The site on the target, a bacterial DUF3553 domain-containing protein, posed a mixed chemical problem. Leucines and tyrosines lay among charged side chains and exposed loop backbone, so a binder had to cover nonpolar surface while also satisfying polar groups.

Target sequence: MIEERGYRLYLRREERVRHRDYPEWGTGRVVETRESSVPGGACFVLVRFSDGQERLFFNDLNDTRCCYYTGILRCLVSLL

Starting design, a 78-residue helical minibinder: MSELERLKSLFESVKTTLSFVNERIEALERYIHRAFKAGDDEERRKAIKDYNDFRNIQHFLQELGEEIKKEIKEAEKQ

Predicted structure:
């Protein structure tokens, strides 16, 4: 699936993340992106963490509820 | 210079450029968070546009680097 929906999205499918405040969740992987069909509607990501749980987060950086602002951080590994 | 040497040189250039792009992305992330905490929505939205431009460049360079890596591995089989 192409992630060309918006210059406002924080996370893309298959990206790795951690939560600053919940290290016990372990590493998360973005398994699905969900975008509203309604103009101005919310954007979400579903993240599967190594603790076995899937959690839903806001994903639009323009939206002040976006998971970046609440503690979801991209894992900054060497890419090559 | 051999074709393999050219491929390896190109790969190193992509890696160097990607490192620079990643540093810029991280700086923009910090700036976005500061603007969010300060309630400066205009600066936050401006920075988000730049951030997404660099993320697009990052994804392009990552894909390019992976393709070059495959070509290097194929050339090393020769």
């Amino acid at each position: 699936m192409i992630e060309e929906r918006g210059y406002r999205l924080y996370l893309r499918r298959e990206e790795r993340v951690r939560h600053r405040d919940y290290p016990e969740w372990g590493t998360g992987r973005v398994v699905e992106t969900r975008e509203s069909s309604v103009p101005g509607g919310a954007c979400f990501v579903l993240v599967r963490f190594s603790d076995g749980q899937e959690r839903l987060f806001f994903n639009d950086l323009n939206d002040t509820r976006c998971c970046y602002y609440t503690g979801i951080l991209r894992c900054l590994v060497s890419l090559l | 210079m051999s074709e393999l040497e050219r491929l390896k040189s190109l790969f190193e250039s992509v890696k160097t450029t990607l490192s620079f792009v990643n540093e810029r992305i991280e700086a923009l992330e910090r700036y976005i968070h500061r603007a969010f905490k300060a309630g400066d929505d205009e600066e936050r939205r401006k920075a988000i546009k730049d951030y997404n431009d660099f993320r697009n460049i990052q994804h392009f360079l990552q894909e390019l680097g992976e393709e070059i890596k495959k070509e290097i591995k194929e050339a090393e089989k020769q």

All structures and binding effects described here were computed, not measured. Each variant was built on the template, the best design up to that point.

Variant F36L+Y51K+N56Q changed the binder's F36, which lay against target T64 and Y69; its Y51, which touched target L61 and hydrogen-bonded to R74; and its N56, which hydrogen-bonded to target R12. The target was predicted to find this variant a far looser partner. No reliable complex emerged, possibly because two aromatic rings were lost together, and the starting design remained the template.

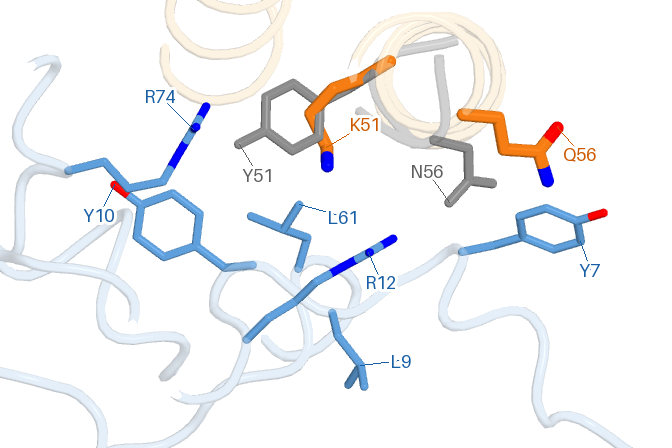
Y51K and N56Q near target R12, L61 and R74, with old side chains gray, new ones orange and target residues blue. In every panel, a dashed line is a polar contact in that particular model; the description keeps to bonds found in a majority of the models.

H33M replaced a first-helix histidine that rested on target Y68. The variant was predicted to be affinity-enhancing and became the template. Methionine reached both Y68 and Y69, suggesting that its flexible, nonpolar chain suited the target's tyrosine pair.

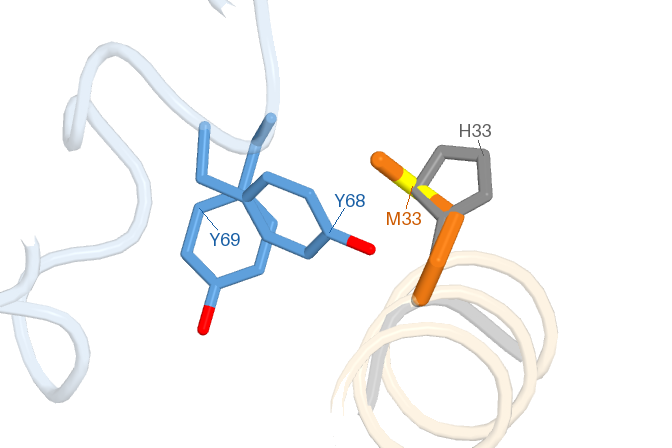
H33M beside target Y68 and Y69.

R45K exchanged a second-helix arginine that leaned on target N62. Under R45K, modelled binding was essentially unaffected, and the template was kept. Lysine only grazed N62, so that contact probably contributed little.

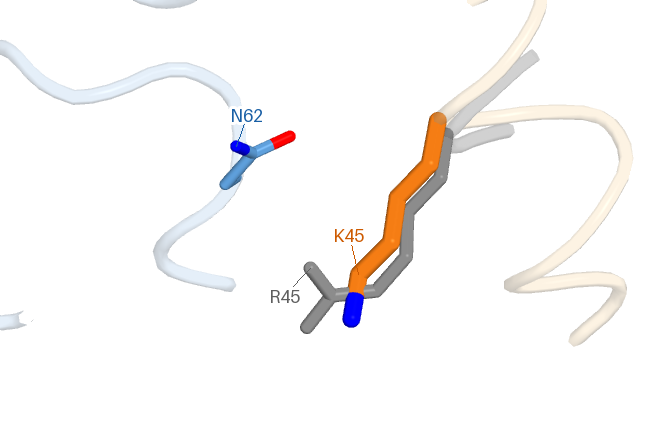
R45K beside target N62.

F36H altered the ring covering target T64 and Y69. Predicted binding with F36H held, and the mutation was not adopted. Histidine kept both contacts, so a smaller, more polar ring apparently sufficed.

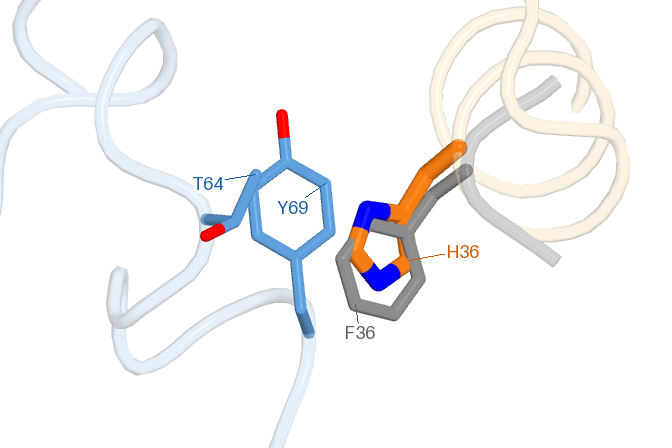
F36H against target T64 and Y69.

E26R+I48N+D53P changed a glutamate that brushed target L76, an isoleucine seated on target L61 and N62, and an aspartate without a lasting partner. With these introduced, computed affinity held steady, and the template stayed. Binder R26 and P53 made no persistent contact, while N48 hydrogen-bonded to target N62 and the L61 backbone. Binder Y51 also gained target Y10, and binder N52 the L9 backbone, so gains may have offset losses.

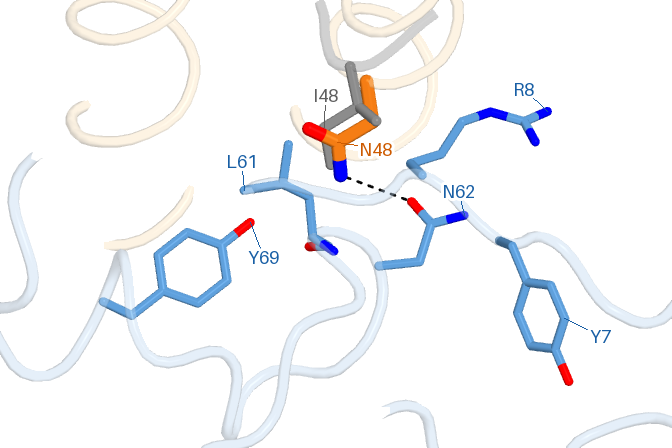
I48N near target L61 and N62.

L18K+E26D+E29G altered the leucine on target L80, the glutamate near target L76, and binder E29, which formed a salt bridge with target R74 and a backbone hydrogen bond with Y68. The target was expected to find this a much looser partner, and it was discarded. The binder could not be placed with confidence. Losing the salt bridge, putting glycine in a helix and charging a nonpolar contact were all plausible causes.

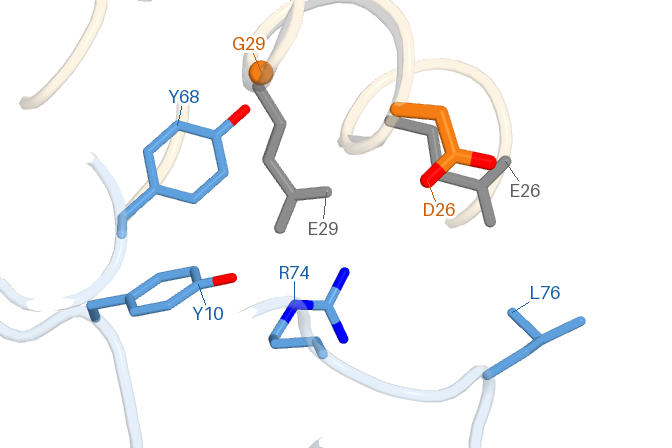
E29G and E26D laid onto the earlier design's pose, near target Y68, R74 and L76.

In R30N+N52Q+N56D, the original arginine skimmed target Y68, binder N52 touched target Y7 and bonded to its backbone, and binder N56 hydrogen-bonded to target R12. The variant was predicted to be affinity-preserving and was not retained. Binder D56 formed a salt bridge with R12, perhaps compensating for Q52, which only grazed target R8, L9 and R12. Binder N30 remained peripheral.

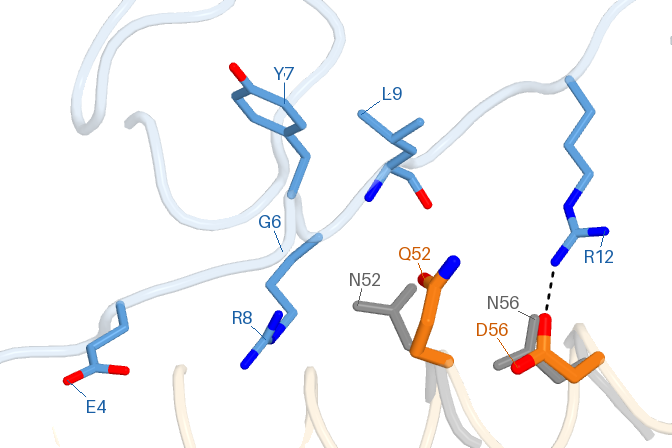
N52Q and N56D near target Y7, R8, L9 and R12.

R44Y replaced an arginine that hydrogen-bonded to target Y69 and to the backbone of L61 and N62. Under R44Y, predicted binding was far worse, so arginine stayed. No dependable bound arrangement was found. Tyrosine probably could not reproduce the spread of hydrogen-bond donors that a guanidinium group offers a loop.

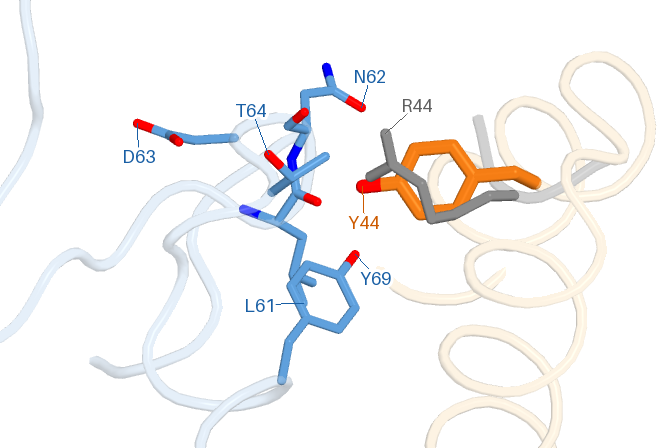
R44Y laid onto the earlier design's pose, near target L61, N62 and Y69.

L18F+R30A+E66D changed the leucine and glutamate that both met target L80, along with the arginine near target Y68. Modelled binding held, leaving the template unchanged. Binder F18 lay along target V77, S78 and L79, A30 stayed marginal, and D66 lost steady contact. The target's tail seemed to accept a larger nonpolar group.

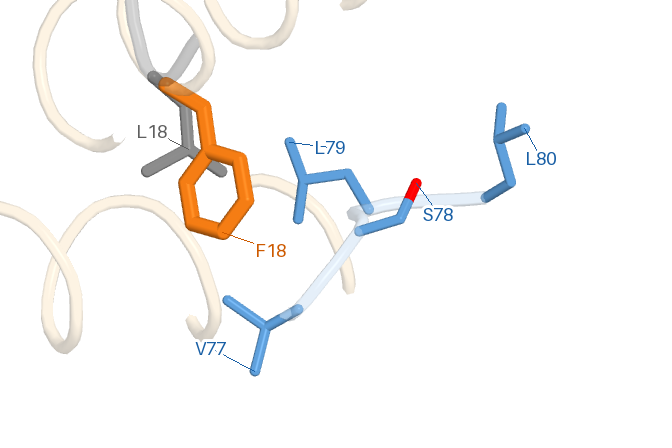
L18F along target V77, S78, L79 and L80.

E66V alone replaced the glutamate against target L80. With E66V introduced, predicted affinity held steady, and the template was retained. Valine found no lasting partner, implying that the contact was dispensable.

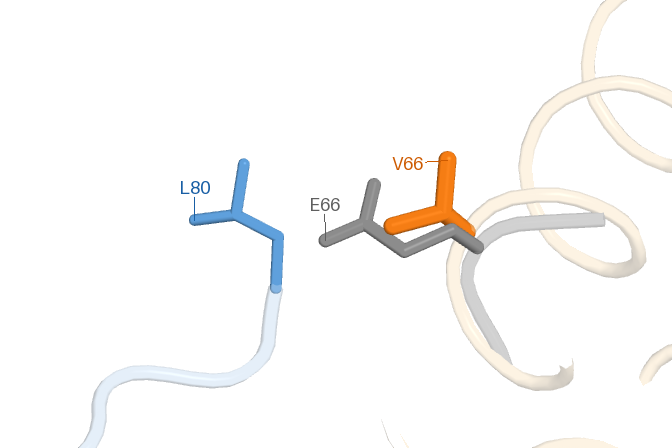
E66V near target L80.

N52Q alone lengthened the amide bonded to the backbone of target Y7. The target was predicted to find the binder an essentially unchanged partner, and the template stood. Glutamine bonded to the backbone of both Y7 and L9 and touched target R8. The extra bonding may merely have repaid the cost of ordering and desolvating a longer side chain.

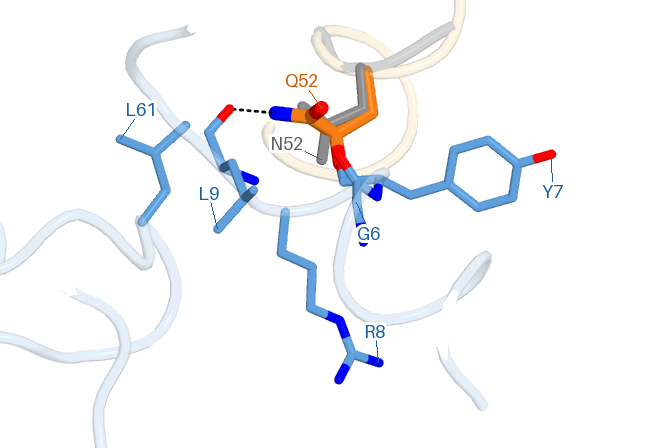
N52Q beside target Y7, R8 and L9.

K15L+E26K+M33L changed a lysine on target L80, the glutamate near target L76 and the methionine spanning target Y68 and Y69. The variant was computed to be affinity-lowering and was dropped. Binder L15 met target L79, K26 stayed marginal, and L33 reached only Y68. Binder E66 and K69 gained target L79, while binder F11 left L80 and R44 stopped packing against Y69. Thinner coverage of target Y69 was a plausible cause, although no mutation was isolated.

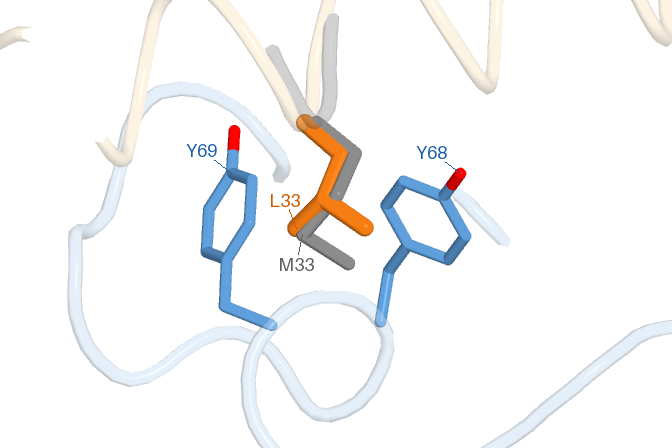
M33L beside target Y68 and Y69.

E66T put threonine in place of the glutamate touching target L80. Under E66T, predicted binding was about the same, and the template was kept. Threonine just brushed target L79, again suggesting that this position mattered little.

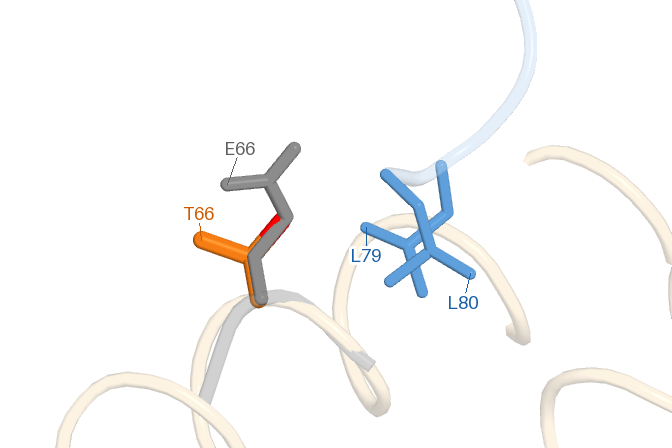
E66T near target L79 and L80.

I48W+R55Q+E66V altered the isoleucine on target L61 and N62, the glutamate on target L80, and binder R55. That arginine bonded to the target's Y10 backbone and paired with E15, while lying against the like-charged R74. Predicted binding worsened sharply, and the variant was rejected. No trustworthy complex was obtained. Since E66V alone had been tolerated, tryptophan's bulk or the loss of the arginine's polar bonds was the likelier cause.

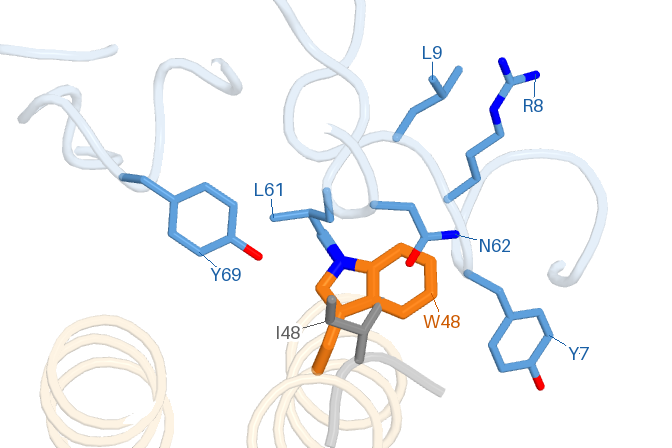
I48W near target R8, L61 and N62.

I32F enlarged an isoleucine tucked against target Y68 and Y69. With I32F introduced, computed affinity fell steeply, so isoleucine stayed. The ring met target L61 instead of the tyrosines. Binder N22, E29 and E66 gained contacts, while F11 lost target L80. Phenylalanine probably did not fit the space that isoleucine had filled.

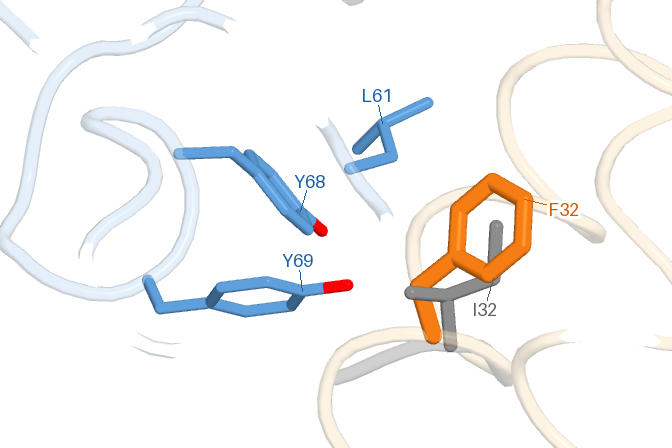
I32F among target L61, Y68 and Y69.

Y51W+N52Q+Q62L changed the tyrosine contacting target L61 and R74, the asparagine on target Y7 and a glutamine on target L80. The target was predicted to find this a tighter partner, and it became the template. Binder W51 gave up the R74 hydrogen bond but covered target L9, Y10 and L61. Binder Q52 lay on target R8, and L62 on V77 and L79. Binder E66 also gained L79, while F11 left L80. Because N52Q alone had been neutral, added nonpolar burial at 51 or 62 probably helped, though their contributions were not separated.

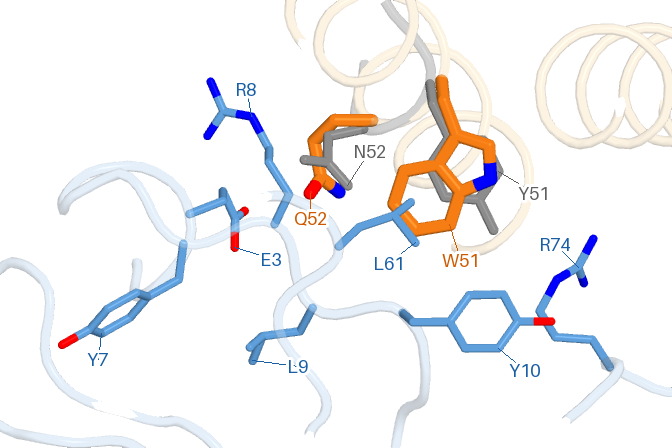
Y51W and N52Q near target R8, L9, Y10 and L61.

Q58Y replaced a glutamine that scarcely reached target R74. The variant was predicted to be affinity-lowering and was set aside. Tyrosine only skimmed target V77, while binder F11 lost target L79 and binder R45 lost N62. The contacts at position 58 itself did not explain the decline.

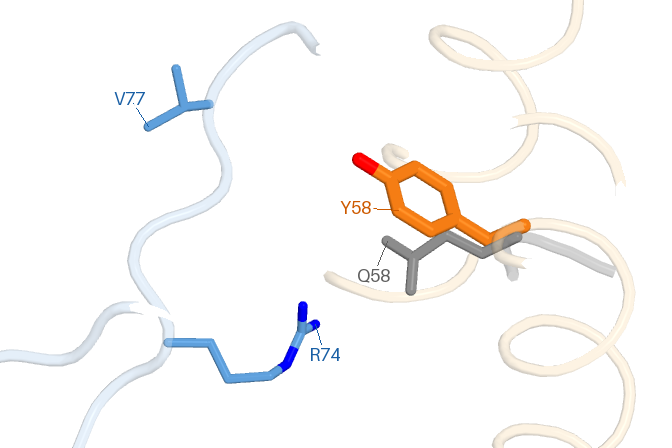
Q58Y near target R74 and V77.

I48Y+Q58E+H59W changed the isoleucine on target R8, L61 and N62, the glutamine near target R74, and a histidine hydrogen-bonded to target R12. Under these mutations, modelled binding was far worse, and the template stood. Binder Y48 bonded to target D60, E58 approached the like-charged target E15, and W59 lay on R12 and E15 without the hydrogen bond. Binder F36 and R44 gained contacts with target N62, but E29 lost its bond to Y68, I32 its contact with Y69, and R44 its bond to L61. Crowding and repulsion may together have shifted the binder.

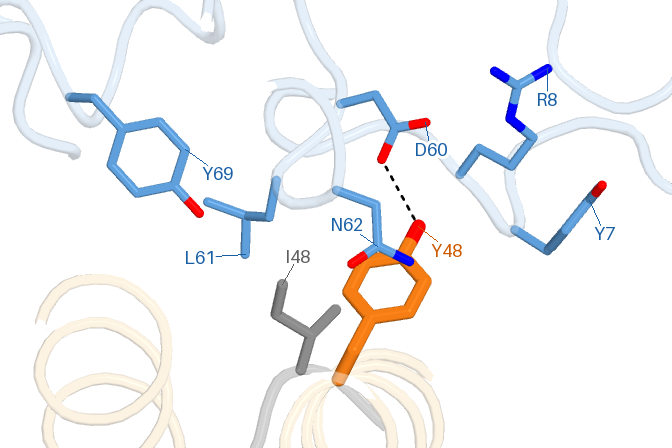
I48Y near target D60, L61 and N62.

The best design overall carried H33M+Y51W+N52Q+Q62L. It was predicted to bind far better than the starting design, with a confidently modelled interface.

Final sequence: MSELERLKSLFESVKTTLSFVNERIEALERYIMRAFKAGDDEERRKAIKDWQDFRNIQHFLLELGEEIKKEIKEAEKQ

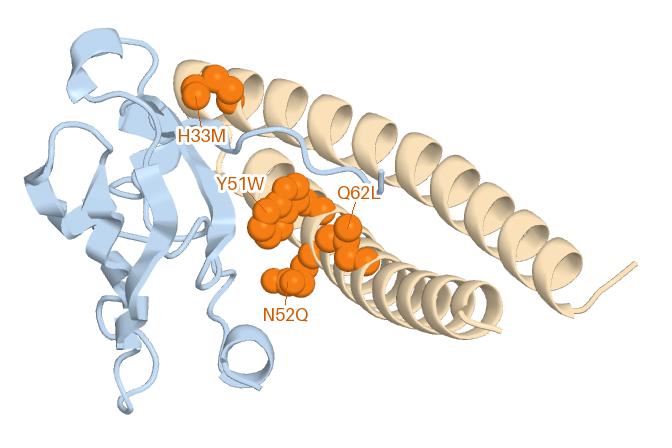
The final complex, with the target pale blue, the binder pale orange and side chains that differ from the start as orange spheres.

Taken together, the predictions favored well-fitted nonpolar side chains around a few polar anchors. On the binder's first helix, these were isoleucine at 32, methionine at 33 and a ring at 36, together covering target Y68 and Y69, with binder E29 paired to target R74. On the second helix, they favored arginine at 44 for the target's loop backbone and, on evidence from combined mutations only, arginine at 55 opposite target E15, tryptophan at 51 over L9, Y10 and L61, and leucine at 62 against V77 and L79. Binder positions 30, 45, 52 and 66 were tolerant. The predictions disfavored the aromatic replacements tried at 32, 44 and 58 and, less certainly, bulky rings at 48, an acid near target E15, and removal of the salt bridges made by binder E29 and R55.